The target is a bacterial metalloprotease.

Target sequence: MRISFERTGGFAGISKKKTFDTATLPPNEAQELLRLVEAADLFELPEQITSFNPQSDRFQYKVTVEDSGTQHTVTLSEVALPGTLRPLIEWLNKSRT

Starting nanobody, numbered sequentially along its chain: EVQLVESGGGLVQPGGSLRLSCTASGMTLSNRFVGWYRQAPGNQRELAATISRRGVTLYADSVKGRFTISRDKNTVYLQMNSLKPEDTAVYYCHLLVFTRDSYDYDYWGQGTQVTVSS

Predicted starting complex, target first:
Amino acid sequence: MRISFERTGGFAGISKKKTFDTATLPPNEAQELLRLVEAADLFELPEQITSFNPQSDRFQYKVTVEDSGTQHTVTLSEVALPGTLRPLIEWLNKSRT
Amino acid sequence: EVQLVESGGGLVQPGGSLRLSCTASGMTLSNRFVGWYRQAPGNQRELAATISRRGVTLYADSVKGRFTISRDKNTVYLQMNSLKPEDTAVYYCHLLVFTRDSYDYDYWGQGTQVTVSS
Repeated sequence: MRISFERTGGFAGISKKKTFDTATLPPNEAQELLRLVEAADLFELPEQITSFNPQSDRFQYKVTVEDSGTQHTVTLSEVALPGTLRPLIEWLNKSRT
Repeated sequence: EVQLVESGGGLVQPGGSLRLSCTASGMTLSNRFVGWYRQAPGNQRELAATISRRGVTLYADSVKGRFTISRDKNTVYLQMNSLKPEDTAVYYCHLLVFTRDSYDYDYWGQGTQVTVSS
């Protein structure tokens, strides 16, 4: 399973992009990532999770999951972040890989 | 309440094979997040293999290429080939159940002993 994470916007307008592959991560990290993806039910989420936020200094997140040739992308604003997705976003944002 | 039952453990010679099975009371394990963990005496419980609800598999480095996790409608299996003395442990089935509130529950089986010795 491969995860692409992109964060755009924020105070400085800087974008970041990270990629993760459960096949190359250490097993305990791969397990945690897989657990977080499953807990978020990421493949079943809408492609857009938005509440228009007039504040341009808030982050926008784009998460793409790819598994066995199936791909799903969720784009969301920080202010609309669902509770089930928050642990995954925090893990991806904090990770150095 | 869910109860997990492991079977298929036993005594085997080095280089041998065993197949572990896990079933759950009150539910099927099809499309469930299920893992096999193992614990040798004096050690912490460690992951051996996982299969996700979508069928993504993970393996500990120590078992890659030798162990295969699989499932059918009701049962999750661990096929263990080319067994080594270091594989001697109690093997536990582990089930994760996800909730809508970001809380997950886990369930553990009682374990099945695997002993690899000449």

Every structure and outcome here is computed, and none comes from a measurement.

Problem: Does L58I/L96I/T99S reduce the binder's predicted affinity for the target?

Solution: No, it raises it, and this candidate becomes the parent, the design that receives further replacements. Isoleucine branches closer to the backbone than leucine, and at binder position 58 it trades target T22 for P27 while keeping A30, Q31 and L34. Binder I96 still lies against target R35, which gains a salt bridge from binder D106. Position 99 makes no lasting contact in either form, but no replacement can be credited alone.

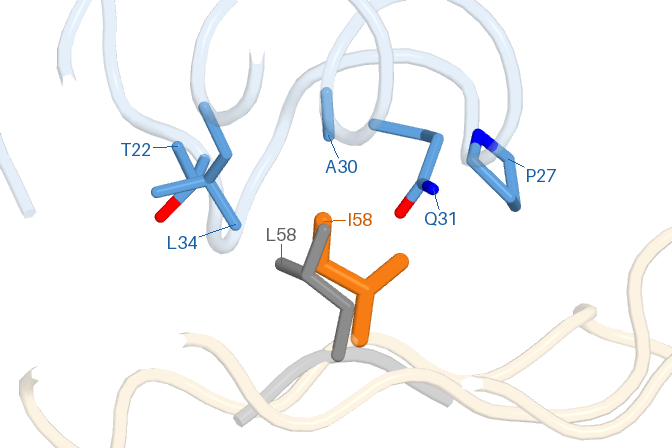
Binder L58I beside target T22, P27, A30, Q31 and L34, with the old side chain gray, the new one orange and target residues blue. Each close-up shows one of several predicted models, with close polar atoms joined by dashes; some don't hold up in repeat predictions, and the text doesn't count them.

Problem: Does Y59W/I96Y/R100P/D106E disrupt the binder's modelled association with the target?

Solution: Yes, severely, and the parent stays. In the parent, binder I96 and D106 both engage target R35, while binder Y59 and R100 only graze the target. The candidate cannot be placed reliably, so its contacts are unknown. A bulky tyrosine may crowd target R35, or proline may bend the binder's CDR3 loop.

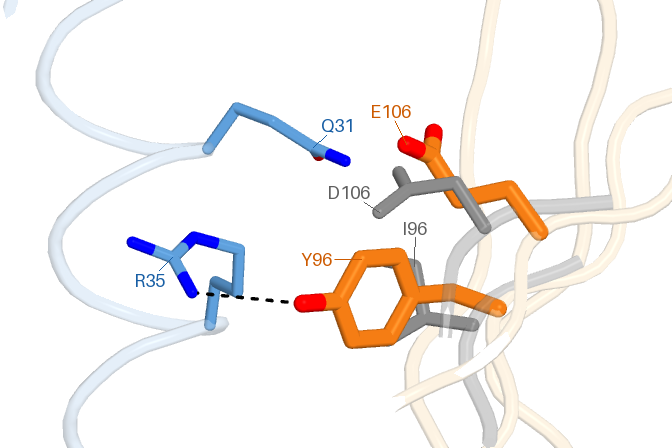
Binder I96Y/D106E with target Q31 and R35.

Problem: Is the effect of S52Y/V97E on predicted affinity positive, negative, or null?

Solution: Strongly negative, so neither replacement is kept. Like the serine, binder Y52 touches target L34 and hydrogen-bonds to E38, and its ring adds packing against target M1 and E38. Binder R53 loses its backbone-mediated hydrogen bonding with target E38 but gains a salt bridge to D41. Binder position 97 has no stable contact before or after. These changes do not readily explain so large a drop.

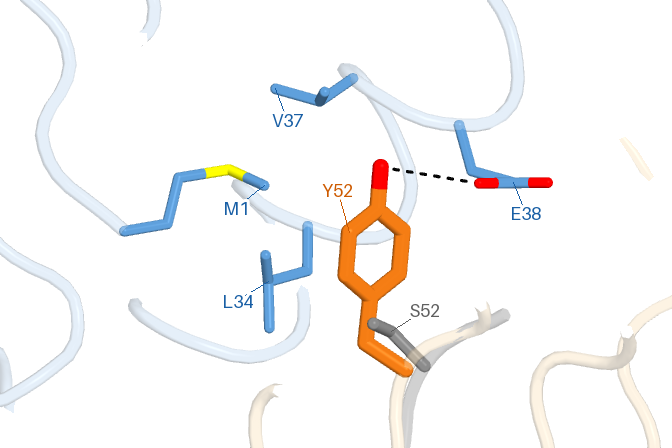
Binder S52Y among target M1, L34, V37 and E38.

Problem: Does S52Y/I96L/S102G reduce the binder's computed affinity?

Solution: Yes, it reduces it greatly, and the parent stands. There, binder S52 meets target L34 and E38, binder I96 rests on target R35, and binder S102 hydrogen-bonds to the backbone of target T84. Glycine removes a hydroxyl and may loosen CDR3, but the candidate has no dependable bound structure in which to check this.

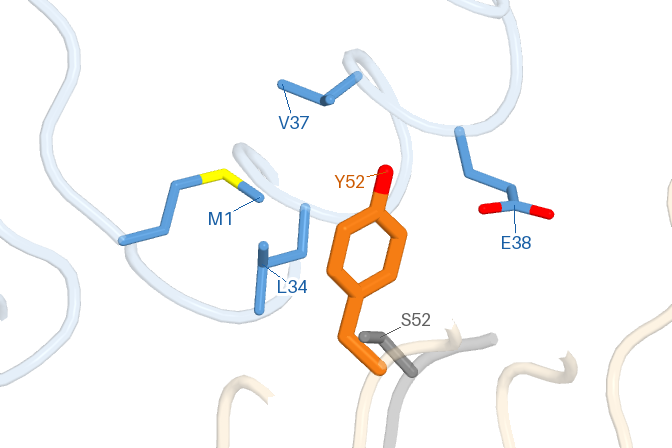
Target M1, L34, V37 and E38 around binder S52Y.

Problem: Does R53H/R54F/F98R/D106Q disrupt the predicted association?

Solution: Yes, association is badly disrupted, and the candidate is dropped. The parent's R53, R54 and D106 form salt bridges with target E38, D67 and R35, respectively, and their replacements are largely or wholly neutral. Binder F98, which covers target R35, E38 and A39, becomes a positive residue that R35 could repel. No convincing complex emerges, plausibly because the charges no longer match.

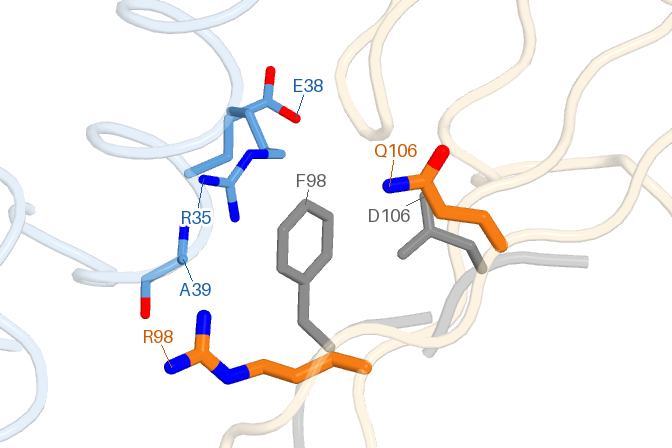
Binder F98R/D106Q near target R35, E38 and A39.

Problem: Is the effect of S52P/R53T/I58A on modelled affinity positive, negative, or null?

Solution: Negative by a wide margin, leaving the parent in place. Proline lacks the hydroxyl of binder S52 and threonine lacks the charge of binder R53, both partners of target E38. Alanine offers less surface than binder I58 to target P27, A30, Q31 and L34. Any of these losses could matter, although the candidate's placement is too uncertain to tell.

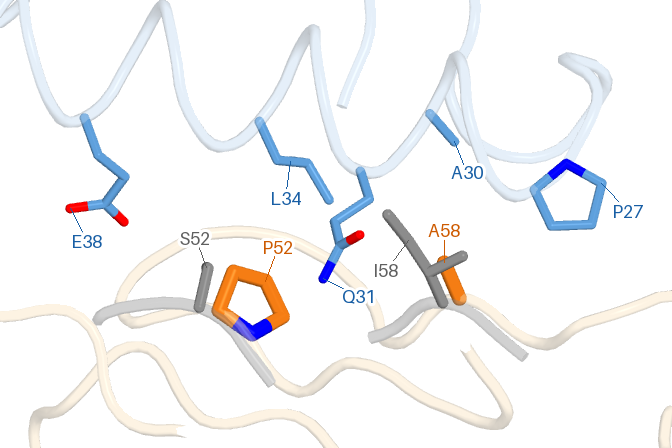
Binder I58A/S52P with target P27, A30, Q31, L34 and E38.

Problem: Does S52Y/I96L/S102G/D104E reduce the binder's expected affinity for the target?

Solution: No, it raises it, and all four replacements enter the new parent. Binder Y52 spreads across target M1, L34 and E38 and keeps the hydrogen bond to E38. Binder L96 stays on target R35, while binder G102 gives up the hydrogen bond to target T84. Elsewhere, binder R53 exchanges backbone-mediated bonding with target E38 for a salt bridge to D41, and binder V56 leaves target L34.

Only D104E separates this candidate from the much poorer S52Y/I96L/S102G, so it makes the difference in this background. Both acids form a salt bridge with target R35. The longer glutamate may reach it with less strain, though the contacts alone do not show why it helps.

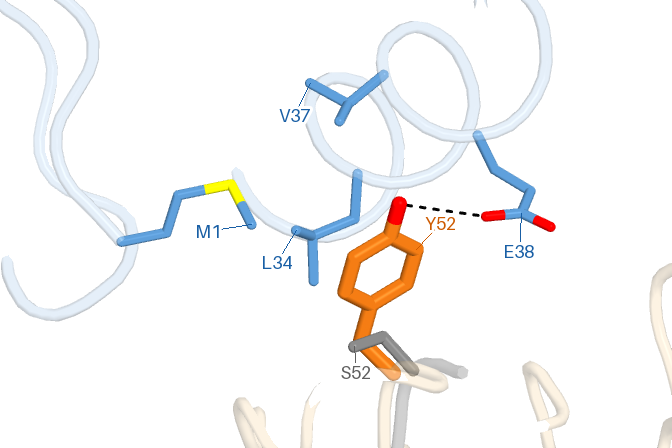
Binder S52Y facing target M1, L34, V37 and E38.

Problem: Does F33N/Y52S/I58L/E104I disrupt the computed association?

Solution: Yes, heavily, and the parent is retained. The rings of binder F33 and Y52, which both lie over target L34 and E38, give way to small polar groups. E104I removes a charge paired with target R35, and I58L restores the starting leucine. No trustworthy binding mode is found, and lost aromatic surface and charge are both reasonable suspects.

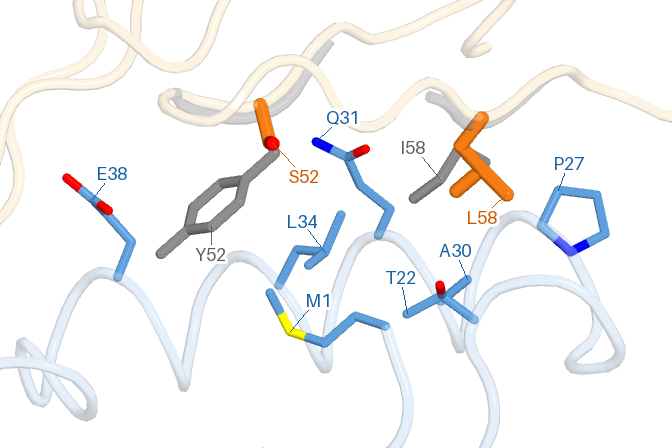
Binder I58L/Y52S, laid onto the parent's pose, with target M1, T22, P27, A30, Q31, L34 and E38.

Problem: Is the effect of F33E/Y59R on predicted affinity positive, negative, or null?

Solution: Sharply negative, and the candidate is set aside. In the parent, binder F33 sits against Q31, L34, R35 and E38 of the target helix, whereas binder Y59 merely brushes target P27. The new contacts cannot be established. Glutamate would remove the ring and put a negative charge near target E38, making it the likelier cause, although Y59R may contribute.

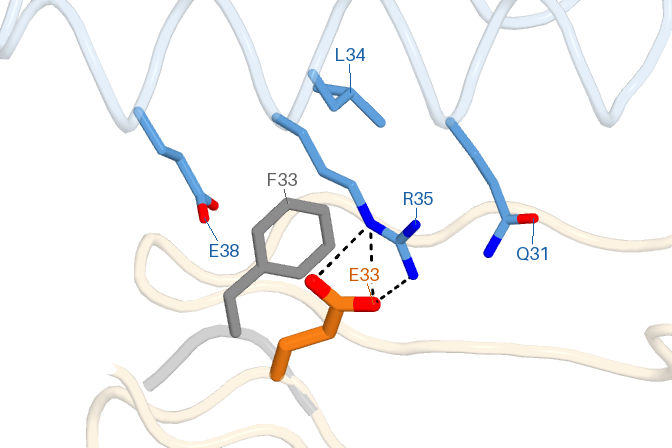
Binder F33E against target Q31, L34, R35 and E38.

Problem: Does V56I/I58L reduce the binder's modelled affinity?

Solution: Yes, it reduces it, so the parent is unchanged. Binder I56 keeps target M1 and adds L34, while binder L58 keeps target A30, Q31 and L34 but loses P27. Leucine also misses P27 in the starting design. This suggests that a side chain branched near the backbone suits position 58, though the extra bulk at 56 could also be responsible.

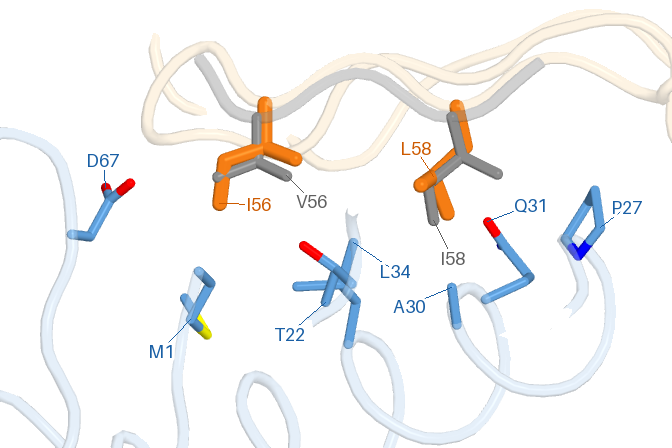
Binder I58L/V56I with target M1, T22, P27, A30, Q31, L34 and D67.

Problem: Does T50Q/Y52W disrupt the binder's predicted association with the target?

Solution: Yes, to a large degree, and neither replacement carries forward. In the parent, binder T50 hydrogen-bonds to target Q31, and binder Y52 to target E38. Glutamine is longer than threonine, and tryptophan is broader than tyrosine and lacks its hydroxyl. Crowding against the target helix is plausible, but the candidate yields no reliable arrangement to confirm it.

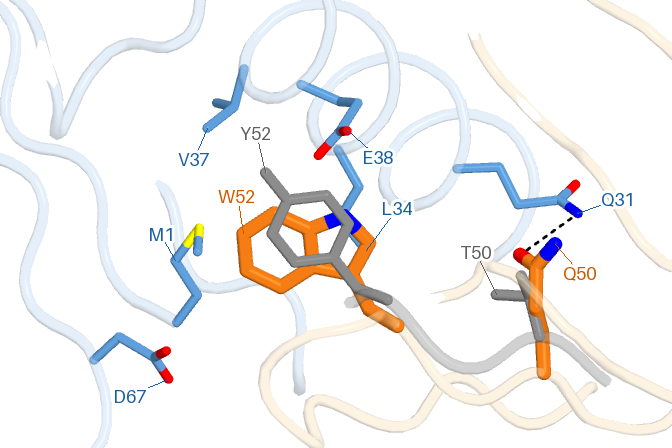
Binder Y52W/T50Q beside target M1, Q31, L34, V37, E38 and D67.

Problem: Is the effect of V56I/F98M/G102D on computed affinity positive, negative, or null?

Solution: Very negative, and the parent remains. Its V56 touches target M1, its F98 covers target R35, E38 and A39, and its G102 skims target T84. Methionine exchanges a flat ring for a flexible chain, while aspartate adds charge and restricts the loop more than glycine does. Where the candidate sits is unclear, so these effects cannot be separated from that of the larger I56.

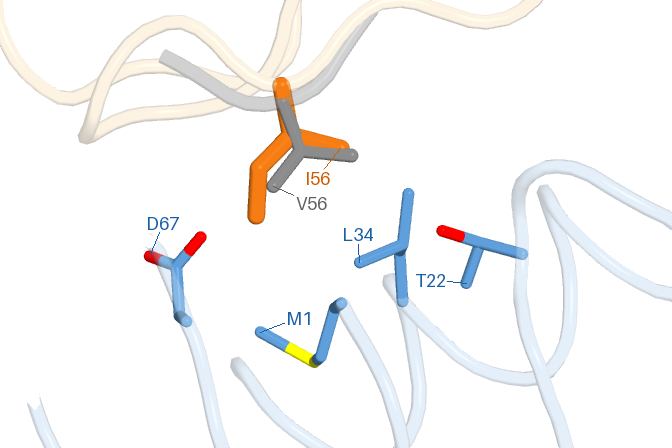
Binder V56I near target M1, T22, L34 and D67.

Problem: Does T50S/I58V reduce the binder's predicted affinity?

Solution: No, it raises it, and this candidate becomes the parent. Each side chain is shorter by a carbon. Binder S50 keeps the hydrogen bond to target Q31 without threonine's packing, and binder V58 holds target P27 and A30 while releasing Q31 and L34. Binder V56 regains target L34, and binder F33 loses target R35. Smaller residues may let the helix settle more comfortably, though neither replacement is tested alone.

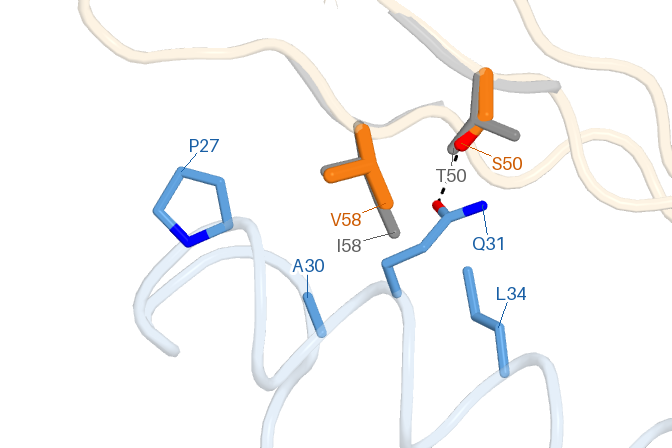
Binder I58V/T50S with target P27, A30, Q31 and L34.

Problem: Does Y52V/R54Q/F98L/E104L disrupt the modelled association?

Solution: Yes, association is weakened, and the parent is kept. Binder V52 retains target L34 but loses M1 and E38. Binder Q54 still meets target F43 but has no salt bridge to D67. Binder L98 shifts to target D41, while binder L104 takes over the patch of target R35, E38 and A39. Binder D106 now supplies the salt bridge to R35, and binder L96 adds target E38. This rearrangement seems to compensate only in part.

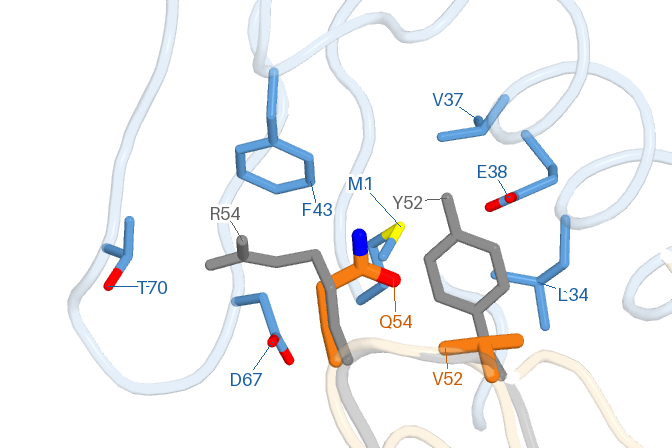
Binder Y52V/R54Q among target M1, L34, E38, F43 and D67.

Problem: Is the effect of F33L/Y52D/R53L on expected affinity positive, negative, or null?

Solution: Strongly negative, so the candidate is discarded. Binder L53 loses the salt bridges to target E38 and D41, and binder D52 keeps only target L34. Binder L33 leaves target Q31, touching L34 and R35 and making a backbone hydrogen bond to E38. Although binder V58 gains target L34, binder Y37, R54 and F98 lose their links to target Q31, D67 and R35, respectively. Removing a positive charge and adding a negative one probably suits this acidic patch poorly.

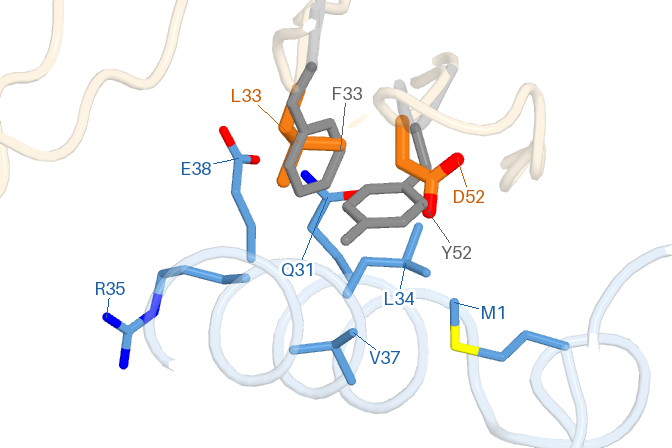
Binder F33L/Y52D with target M1, Q31, L34, R35, V37 and E38.

Problem: Does R53K/V56T/L96Y/F98D reduce the binder's computed affinity for the target?

Solution: Yes, greatly, and the parent holds. Binder K53 keeps the salt bridge to target D41 but not that to E38. Binder T56 preserves valine's contacts and adds a hydrogen bond to target D67. Binder Y96 moves from target R35 to E38, and binder D98 touches only target A39. Binder F33 regains target R35, but the loss of nonpolar cover from 96 and 98, with a new acid near target E38, may outweigh the gains.

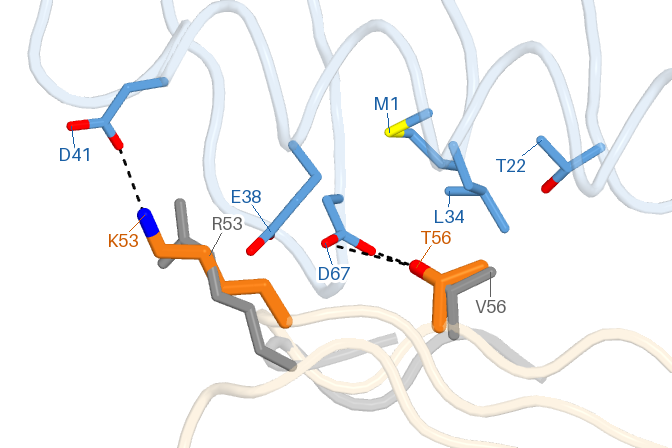
Binder V56T/R53K beside target M1, T22, L34, E38, D41 and D67.

Problem: Does S50Y/R54V disrupt the predicted association?

Solution: Yes, severely, and neither replacement is adopted. Tyrosine puts a large ring where binder S50 hydrogen-bonds to target Q31. Valine lacks the length and charge with which binder R54 lies on target F43 and pairs with D67. With no credible complex to inspect, crowding and a lost salt bridge remain inferences.

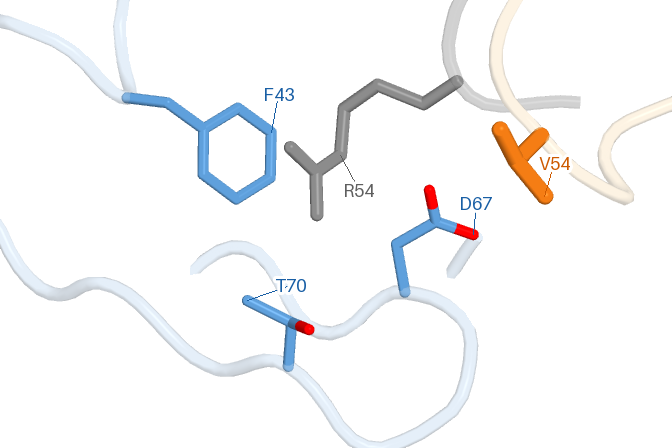
Binder R54V near target F43, D67 and T70.

The best design overall is the T50S/I58V candidate, which is predicted to bind far better than the start and differs from it by T50S/S52Y/L58V/T99S/S102G/D104E.

Final sequence: EVQLVESGGGLVQPGGSLRLSCTASGMTLSNRFVGWYRQAPGNQRELAASIYRRGVTVYADSVKGRFTISRDKNTVYLQMNSLKPEDTAVYYCHLLVFSRDGYEYDYWGQGTQVTVSS

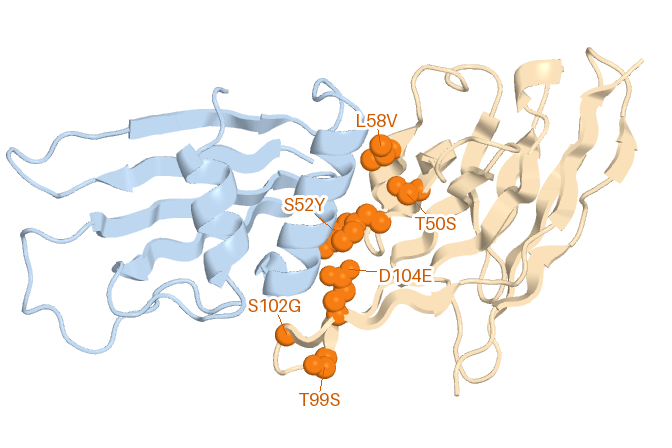
The whole final complex, with the target pale blue, the binder pale orange and side chains that differ from the start as orange spheres.

The predictions favor a binder that covers the target helix from P27 to A39 and matches the charges on and around it. Aromatic rings at binder 33, 52 and 98 cover target L34, E38 and their neighbors, although Y52 appears in improved designs only alongside E104. Arginines at binder 53 and 54 pair with target E38, D41 and D67, while binder L96 and E104 give target R35 a nonpolar surface and an opposite charge. Compact residues are favored elsewhere: serine at binder 50 for target Q31, valine at binder 56 for target M1 and L34, and valine at binder 58 for target P27 and A30.

The predictions disfavor candidates with bulky residues at binder 50, tyrosine at 96, acids at 33, 52 or 98, or the loss of those rings and arginines. Because the replacements come in groups, most of these preferences describe combinations and are less certain for any single position.